Nanobody mutants against a Capnocytophaga sugar-phosphatase

The target is a sugar-phosphatase from Capnocytophaga: MIKLIVSDMDGTLLNKNHELPKEFMQVFDLLQERKIYFCVASGRQYLSLLYYFEPIKNQIGFISENGAFVQINGKVVYESSIIPYHINQVLALWEKFPQLAIGLCGKEATYLLPTTPYAEEQVNIYHTKVVNIKDFSQIEDTIFQMTLFDPIGAKNHSFPTFSKLSQEGLKVTLSGVNWIDITNEGVNKGIAVNALQKELTISPEQTMVFGDYMNDLEMLRRATYSYAMKNAEPEVKEVASYVTEEDNDNNGVLKTIIEKLKISLVS

The starting nanobody, numbered sequentially along its chain, is: EVQLVESGGGLVQPGGSLTLSCAASGFTVSNNNMAWYRQAPGKKRELVAFILRDGTTNYMDSVKGRFTISRDNAKNSVYLQMNSLRAEDTAVYYCAAVFEGLYEESWGQGTLVTVSS

Backbone model:
């Protein structure tokens, strides 16, 4: 009997237009009536996910920043915070690159240290909520990630320097042409699903998971009812037990839930 | 496919006004951060104005008080109202859709604004 459903967002629950299926709330309400937990998982910040789910944020689960933050029904279940020692290591390297912006990404905001006007503008447009600070001691939030904006292009400019931090227990990702993200090593959606299962006393045999991309592999391994989207990468389809009948543009997640749980929608 | 089509450019005298339009297809404008950039001959492309999903707007210093970014959700379009135009505003103007948290963007082909003195 399924008691927990976890779905990736982009390429999975969301269509190519980054929109929820119109049937989402109807299906969600029926899941709530059956006492089935529903959780979304994403590489995006918690704040970015709230755009979709603010009215129900205390009734739904969140796995944000690829597993660094986990909340269910308004209760924090797991956090992987970057400790001040590591923050200072990153800042020391950042000081060598005067054109770079650096932001500390927390639950409530991205906290931006002083930078050039151009870099500040770029961070403001790519991050949901930006708060300017003078130094990181001013932050009263849990920091899950640090982000760097390199206006020259990260790969051949700043990334070689910051990637050395991977020897210090940090994961350094070239996340865009101009973007580097730094998180704790070992953070993934799988440890997040495991944290939810432990908190809720729910087994892999009671868990249904949907994913489409390589960052979903660990999550898929945590559920007996593991689904690769029709549009998923080949390796994702190999790891999952099932493949959805429809892709993300044709509501593959909700259609699969409806079929598996024999849900009747009111037209 | 995401497509952005700019229009409304042209030749205008200093002190004049133009309204640029960006018609979007393949995505919903109100669900994304939208921006106007410009590129003058021999210069780098620079951010002019943006409007976030929540409606928050921002402008580069040299255009504050003269330019206004807005959107019309029914027409799935973004606008840049440009008033008190100056010769320094001469550039190709580009509409961009910025996919928050994905570090991805889509660009239009641009529309030329010439302010001749």
């Amino acid at each position: 009997m399924i008691k927990l459903i976890v779905s990736d967002m982009d390429g999975t629950l969301l269509n190519k237009n980054h929109e929820l299926p119109k049937e989402f709330m109807q299906v969600f309400d029926l899941l709530q009536e059956r006492k089935i937990y529903f959780c979304v998982a994403s590489g995006r910040q918690y704040l970015s996910l709230l755009y979709y789910f603010e009215p129900i944020k205390n009734q739904i689960g969140f796995i944000s920043e690829n597993g660094a933050f986990v909340q269910i029904n308004g209760k924090v279940v797991y956090e992987s915070s970057i400790i001040p020692y590591h923050i200072n290591q990153v800042l020391a390297l950042w000081e060598k690159f005067p054109q770079l912006a650096i932001g500390l990404c927390g639950k409530e905001a991205t906290y931006l240290l002083p930078t050039t006007p151009y870099a500040e503008e770029q961070v403001n447009i790519y991050h949901t909520k930006v708060v300017n600070i003078k130094d990181f001691s001013q932050i009263e939030d849990t920091i899950f990630q640090m982000t760097l904006f390199d206006p020259i292009g990260a790969k051949n400019h700043s990334f070689p320097t910051f990637s050395k931090l991977s020897q210090e227990g940090l994961k350094v990702t070239l996340s865009g042409v101009n973007w580097i993200d730094i998180t704790n090593e070992g953070v993934n959606k799988g440890i997040a699903v495991n944290a939810l299962q432990k908190e809720l006393t729910i087994s892999p045999e009671q868990t249904m998971v949907f994913g489409d991309y390589m960052n979903d592999l660990e999550m898929l391994r945590r559920a007996t009812y593991s689904y690769a989207m029709k549009n998923a990468e080949p390796e994702v389809k190999e790891v999952a037990s099932y493949v959805t009948e429809e892709d993300n543009d044709n509501n593959g997640v909700l259609k699969t839930i409806i079929e598996k749980l024999k849900i009747s929608l009111v037209s | 496919e995401v497509q952005l089509v700019e229009s409304g450019g042209g030749l205008v005298q200093p002190g004049g006004s133009l309204t640029l339009s960006c018609a979007a297809s393949g995505f919903t404008v109100s669900n994304n951060n939208m921006a106007w950039y410009r590129q003058a001959p021999g210069k780098k492309r620079e951010l002019v104005a943006f409007i976030l999903r929540d409606g928050t707007t921002n402008y580069m210093d040299s255009v504050k008080g003269r330019f206004t970014i807005s959107r019309d959700n029914a027409k799935n379009s973004v606008y840049l109202q440009m008033n008190s135009l100056r010769a320094e505003d001469t550039a190709v103007y580009y509409c961009a859709a910025v996919f928050e948290g994905l570090y991805e963007e889509s660009w239009g082909q641009g529309t030329l604004v010439t302010v001749s003195s």

All structures and outcomes here are computed predictions, not measurements.

The first mutant carries p.Leu102Gly in the binder's CDR3, where the leucine rests against target Asp10. For this binder, the replacement is predicted to hinder binding severely, so the starting design remains the baseline. The mutant cannot be placed reliably on the target. Glycine removes the side chain and frees the backbone, which probably costs the loop both packing and shape.

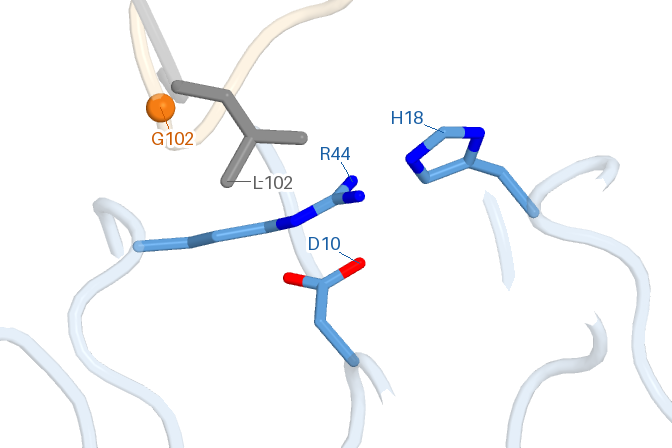
The p.Leu102Gly site, with the old residue in gray, the new one in orange, and target Asp10, His18 and Arg44 in blue. These views use one predicted model apiece and draw its polar contacts as dashes; only those that persist from model to model count as bonds in the text.

Next door, p.Tyr103Val replaces a CDR3 tyrosine that lies against target Tyr126, Ser175 and Trp179 and hydrogen-bonds to His127, Thr147 and Asp181. Against the baseline, this variant loses heavily on predicted affinity. No dependable binding mode emerges, presumably because valine is too short to fill the site and has no polar group to offer.

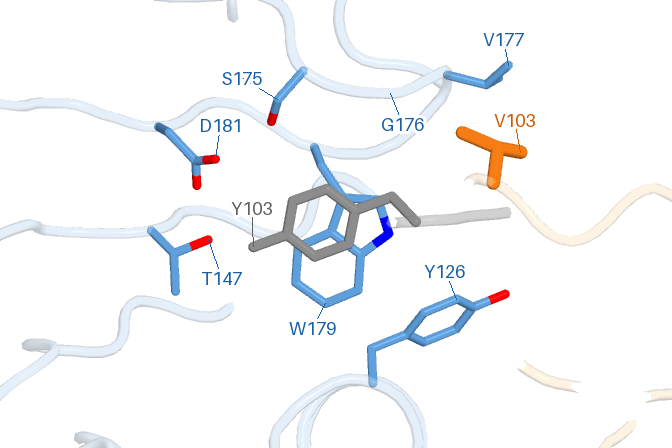
The p.Tyr103Val mutant laid onto the baseline pose, near target Tyr126, Thr147, Trp179 and Asp181.

A double mutant combines p.Gly26Asp in CDR1 with p.Phe50Leu in CDR2. The glycine only grazes target Asn17, while the phenylalanine sits on the target's helical residues Asn124 and Ile125. Modelled in complex with the target, this variant appears to be a weaker binder. Its placement is uncertain, and the loss cannot be assigned to either replacement alone.

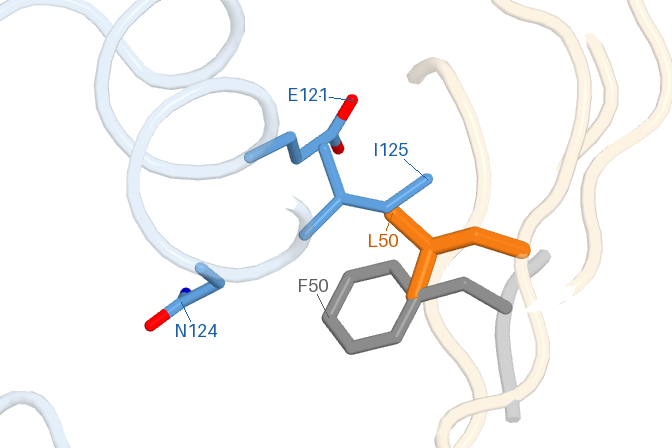
The p.Phe50Leu replacement beside target Glu121, Asn124 and Ile125.

Back in CDR3, p.Phe99Gly removes a ring that leans on target His18. Should this replacement be made, recognition of the target is predicted to deteriorate sharply. There is no trustworthy complex to inspect, but losing the aromatic contact while loosening the loop is a plausible cause.

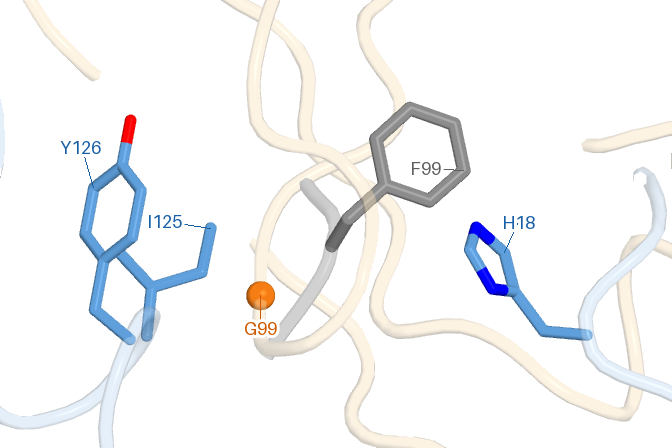
The p.Phe99Gly mutant laid onto the baseline pose, with target His18, Ile125 and Tyr126.

With p.Tyr103Glu, an acid replaces the binder tyrosine that reaches past target Tyr126 and Trp179 to Thr147 and Asp181. This is expected to weaken binding greatly, and the mutant finds no convincing position. Glutamate can accept hydrogen bonds, but it lacks the ring and would probably bring its negative charge close to that of target Asp181.

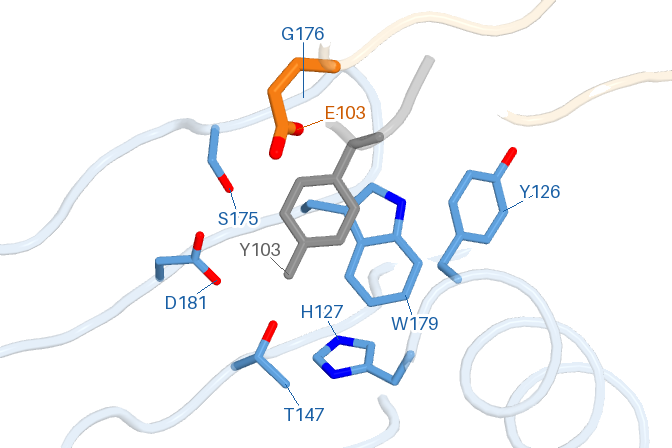
The p.Tyr103Glu mutant laid onto the baseline pose, near target Tyr126, His127, Trp179 and Asp181.

The replacements p.Val29Phe and p.Asn32Tyr put aromatic rings at two CDR1 positions that have no consistent contact with the target. For this binder, the pair is predicted to help binding greatly, and both enter the baseline. Binder Phe29 still makes no steady contact, and Tyr32 just brushes target Asn17 and His18. Elsewhere, binder Phe99 gains packing against target Tyr52, while binder Leu102 leaves target Asp10. These contacts hardly explain so large a gain. The rings may brace the binder's own loops, though their contributions cannot be separated.

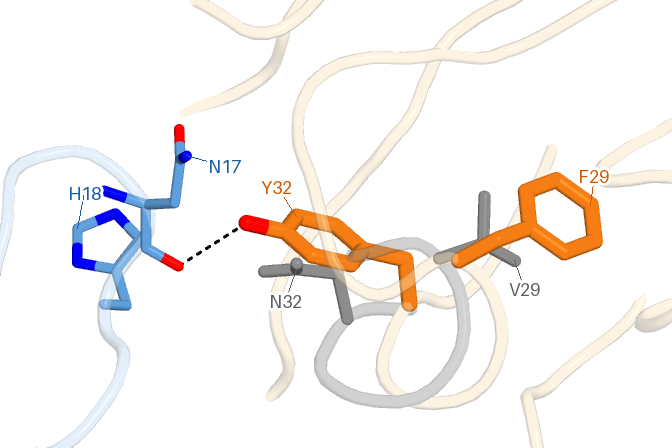
The p.Val29Phe and p.Asn32Tyr replacements, with target Asn17 and His18.

On this baseline, p.Phe50Ile changes the CDR2 ring that now covers target Glu121, Asn124 and Ile125. The variant loses badly to the baseline on computed affinity and has no well-defined pose. Isoleucine branches close to the backbone and may fit poorly where a flat ring lies against the target helix.

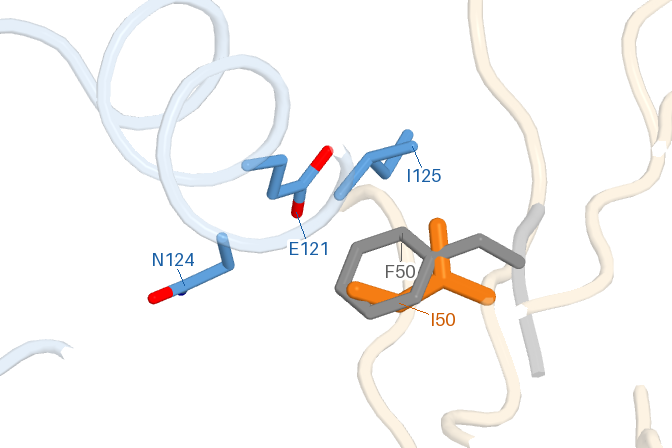
The p.Phe50Ile replacement beside target Glu121, Asn124 and Ile125.

The replacement p.Glu100Asp shortens a CDR3 acid that, in the current baseline, touches target Thr128 without a hydrogen bond. Modelled with the target, this variant seems a stronger binder, and it becomes the baseline. Binder Asp100 keeps the packing and hydrogen-bonds to Thr128, although binder Phe99 gives up target Tyr52. With one methylene fewer, the side chain probably holds its carboxylate at a better distance from the threonine and has less freedom to lose on binding.

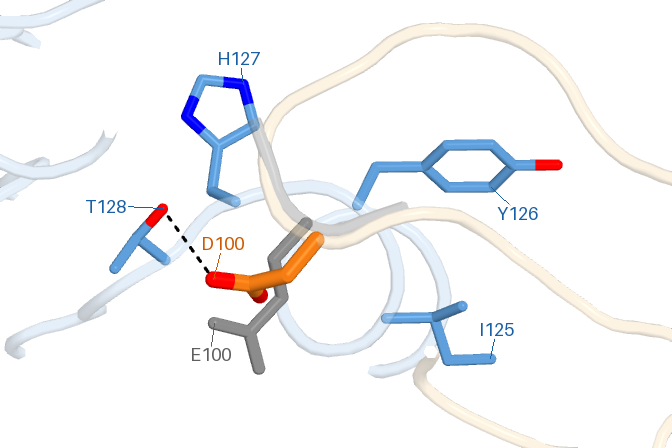
The p.Glu100Asp replacement alongside target Ile125, Tyr126, His127 and Thr128.

In p.Tyr103Met, a flexible thioether replaces the binder ring lodged among target Tyr126, His127, Ser175 and Trp179. Should this change be made, predicted recognition will deteriorate markedly. The complex is poorly defined. Methionine offers length and hydrophobicity, but it likely cannot stand in for a rigid ring with a hydrogen-bonding tip.

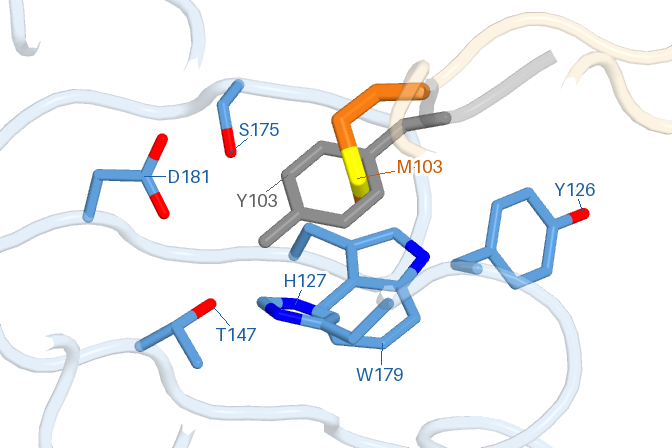
The p.Tyr103Met replacement among target Tyr126, His127, Thr147, Ser175, Trp179 and Asp181.

Another mutant pairs p.Arg53Asn in CDR2 with p.Asp100Leu in CDR3. The arginine skims target Tyr51 and Thr128, and the aspartate hydrogen-bonds to that threonine. Together they are expected to weaken binding greatly, and no reliable pose results. A leucine side chain cannot make the hydrogen bond, which is a reasonable suspect, but losing the arginine may also matter.

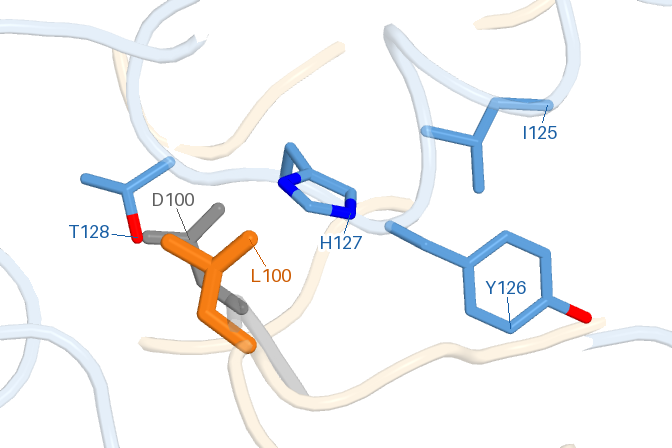
The p.Asp100Leu site, with the mutant laid onto the baseline pose, near target Ile125 through Thr128.

The replacements p.Leu52Phe and p.Phe99Tyr enlarge a CDR2 leucine in glancing contact with target Asn124 and Ile125, and add a hydroxyl to the CDR3 ring resting on target His18 and Tyr51. For this binder, the combination is predicted to hinder binding severely. Either larger side chain could crowd the interface, but without a credible complex the cause stays open.

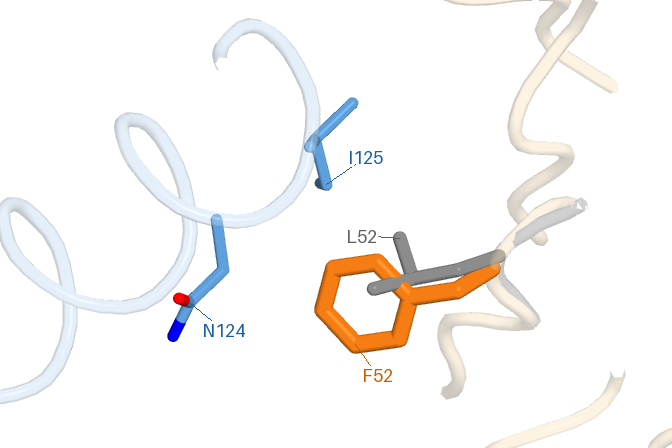
The p.Leu52Phe site, with the mutant laid onto the baseline pose, beside target Asn124 and Ile125.

Next, p.Asn31Thr alters a CDR1 residue lying against target Tyr51, and p.Leu102Gln alters the CDR3 leucine, which now contacts target His18 and Arg44. Against the baseline, this variant loses heavily on predicted affinity, and its position on the target is unclear. A polar amide may suit the leucine's site poorly, or the branched threonine may disturb CDR1.

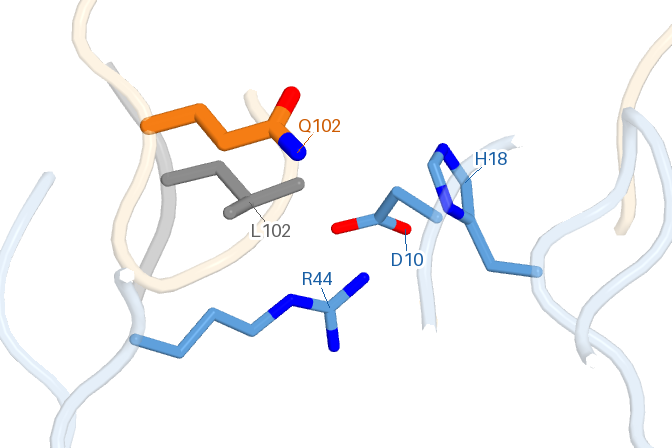
The p.Leu102Gln replacement with target Asp10, His18 and Arg44.

The p.Tyr103Ile mutant puts a branched hydrocarbon in place of the binder tyrosine, with its ring packing and its hydrogen bonds to target His127, Thr147 and Asp181. In the modelled complex, it looks like a weaker binder. Isoleucine still meets target Tyr126 and Trp179 but makes none of those bonds, so it appears to satisfy only the hydrophobic part of the site.

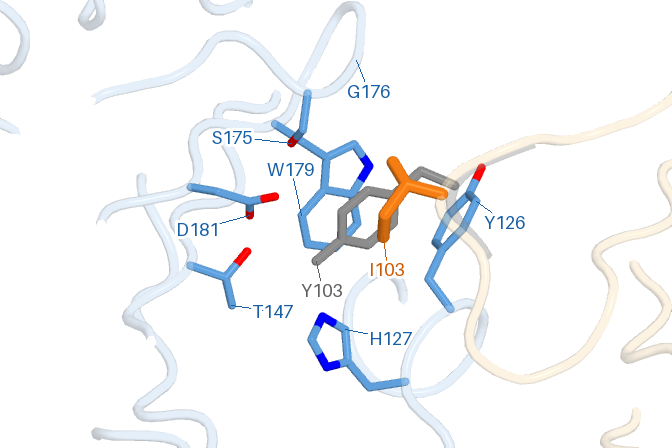
The p.Tyr103Ile replacement among target Tyr126, His127, Thr147, Trp179 and Asp181.

In CDR2, p.Phe50Pro replaces the ring that rests on target Glu121 and Ile125. Should it be made, recognition is predicted to continue about unaltered, and the baseline keeps phenylalanine. Proline retains the Ile125 contact. Meanwhile, binder Asn33 gains packing against target Ile125, binder Leu47 reaches target Tyr118, and binder Asn58 hydrogen-bonds to target Glu121. The compact proline may let its neighbours close in and compensate in a way that isoleucine does not.

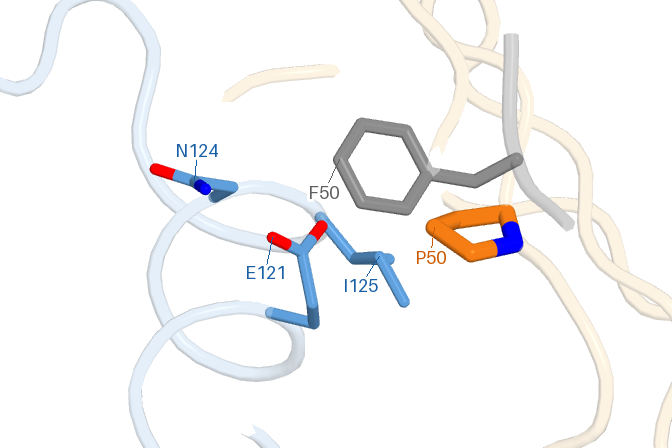
The p.Phe50Pro replacement beside target Glu121, Asn124 and Ile125.

Adjacent CDR3 residues change together in p.Leu102Phe and p.Tyr103His. The leucine touches target His18 and Arg44, and the tyrosine spans the site from target Tyr126 to Asp181. The pair is expected to weaken binding greatly. Binder Phe102 keeps only Arg44, while His103 lies against target Tyr126 and Trp179 and hydrogen-bonds to His127 and Ser175, missing Thr147 and Asp181. The whole binder shifts, and its Leu47 leaves target Glu121. Histidine may be too short, although the bulkier phenylalanine could also be responsible.

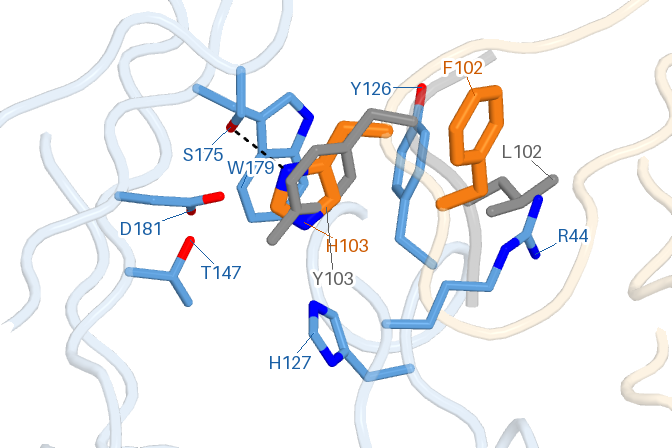
The p.Leu102Phe and p.Tyr103His replacements with target Arg44, Tyr126, His127, Ser175 and Trp179.

The replacement p.Glu104Arg reverses the charge of a CDR3 residue in only marginal contact with target His18 and Tyr126. For this binder, it is predicted to hinder binding severely, leaving no dependable pose. Such light contacts do not explain the result, which may instead reflect altered electrostatics or loop conformation.

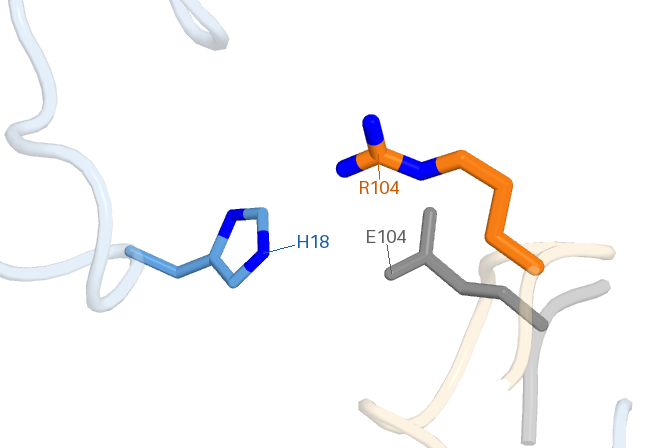
The p.Glu104Arg replacement near target His18.

With p.Tyr103Thr, the binder keeps a hydroxyl but drops the ring that lies along target Tyr126 and Trp179 and extends toward Thr147 and Asp181. Against the baseline, this variant loses by a wide margin on computed affinity. Threonine still touches both aromatic residues and hydrogen-bonds to the backbone of target Ser175, but the bonds to His127, Thr147 and Asp181 are gone. A hydroxyl on so short a side chain apparently cannot reach those partners.

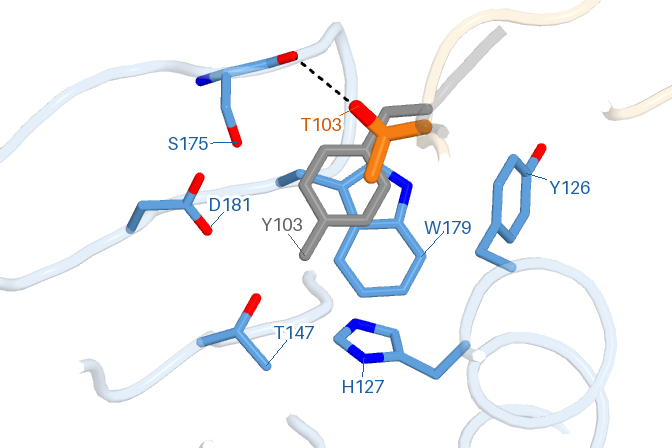
The p.Tyr103Thr replacement among target Tyr126, His127, Thr147, Ser175, Trp179 and Asp181.

The best design of the series carries p.Val29Phe, p.Asn32Tyr and p.Glu100Asp: EVQLVESGGGLVQPGGSLTLSCAASGFTFSNYNMAWYRQAPGKKRELVAFILRDGTTNYMDSVKGRFTISRDNAKNSVYLQMNSLRAEDTAVYYCAAVFDGLYEESWGQGTLVTVSS

It is predicted to bind far better than the starting design, and its interface is modelled with moderate confidence.

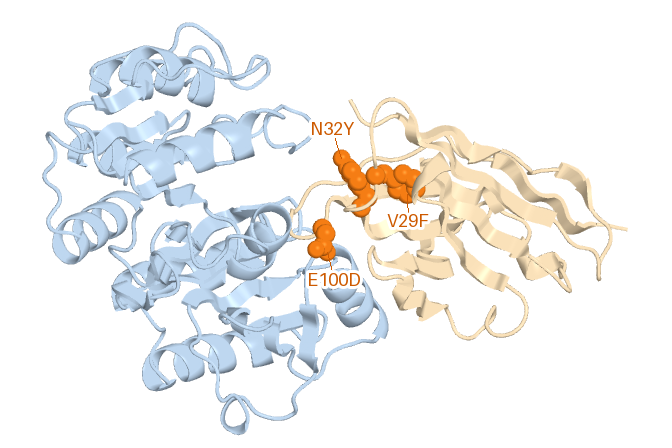
The whole final complex, with the target in pale blue, the binder in pale orange and the side chains that differ from the start as orange spheres.

Against this target, the predictions favor a binder anchored by CDR3. Position 103 calls for tyrosine, which combines packing against target Tyr126 and Trp179 with hydrogen bonds to His127, Thr147 and Asp181. Aspartate is preferred to glutamate at binder position 100, facing target Thr128. Binder Phe99 and Leu102 supply hydrophobic contacts around target His18, and binder Val98, Gly101 and Glu105 all engage target Tyr126, though these three are not varied.

Outside CDR3, the predictions favor Phe29 and Tyr32 as a pair, despite their scant direct contact. Binder Asn33, Tyr37, Leu47 and Phe50 hold the target helix from Glu121 to Ile125, and position 50 accepts proline but not isoleucine. The changes to avoid, by these predictions, are glycine at binder position 99 or 102, arginine at 104, and any side chain at 103 that offers only part of tyrosine's reach, flat surface and hydrogen bonding.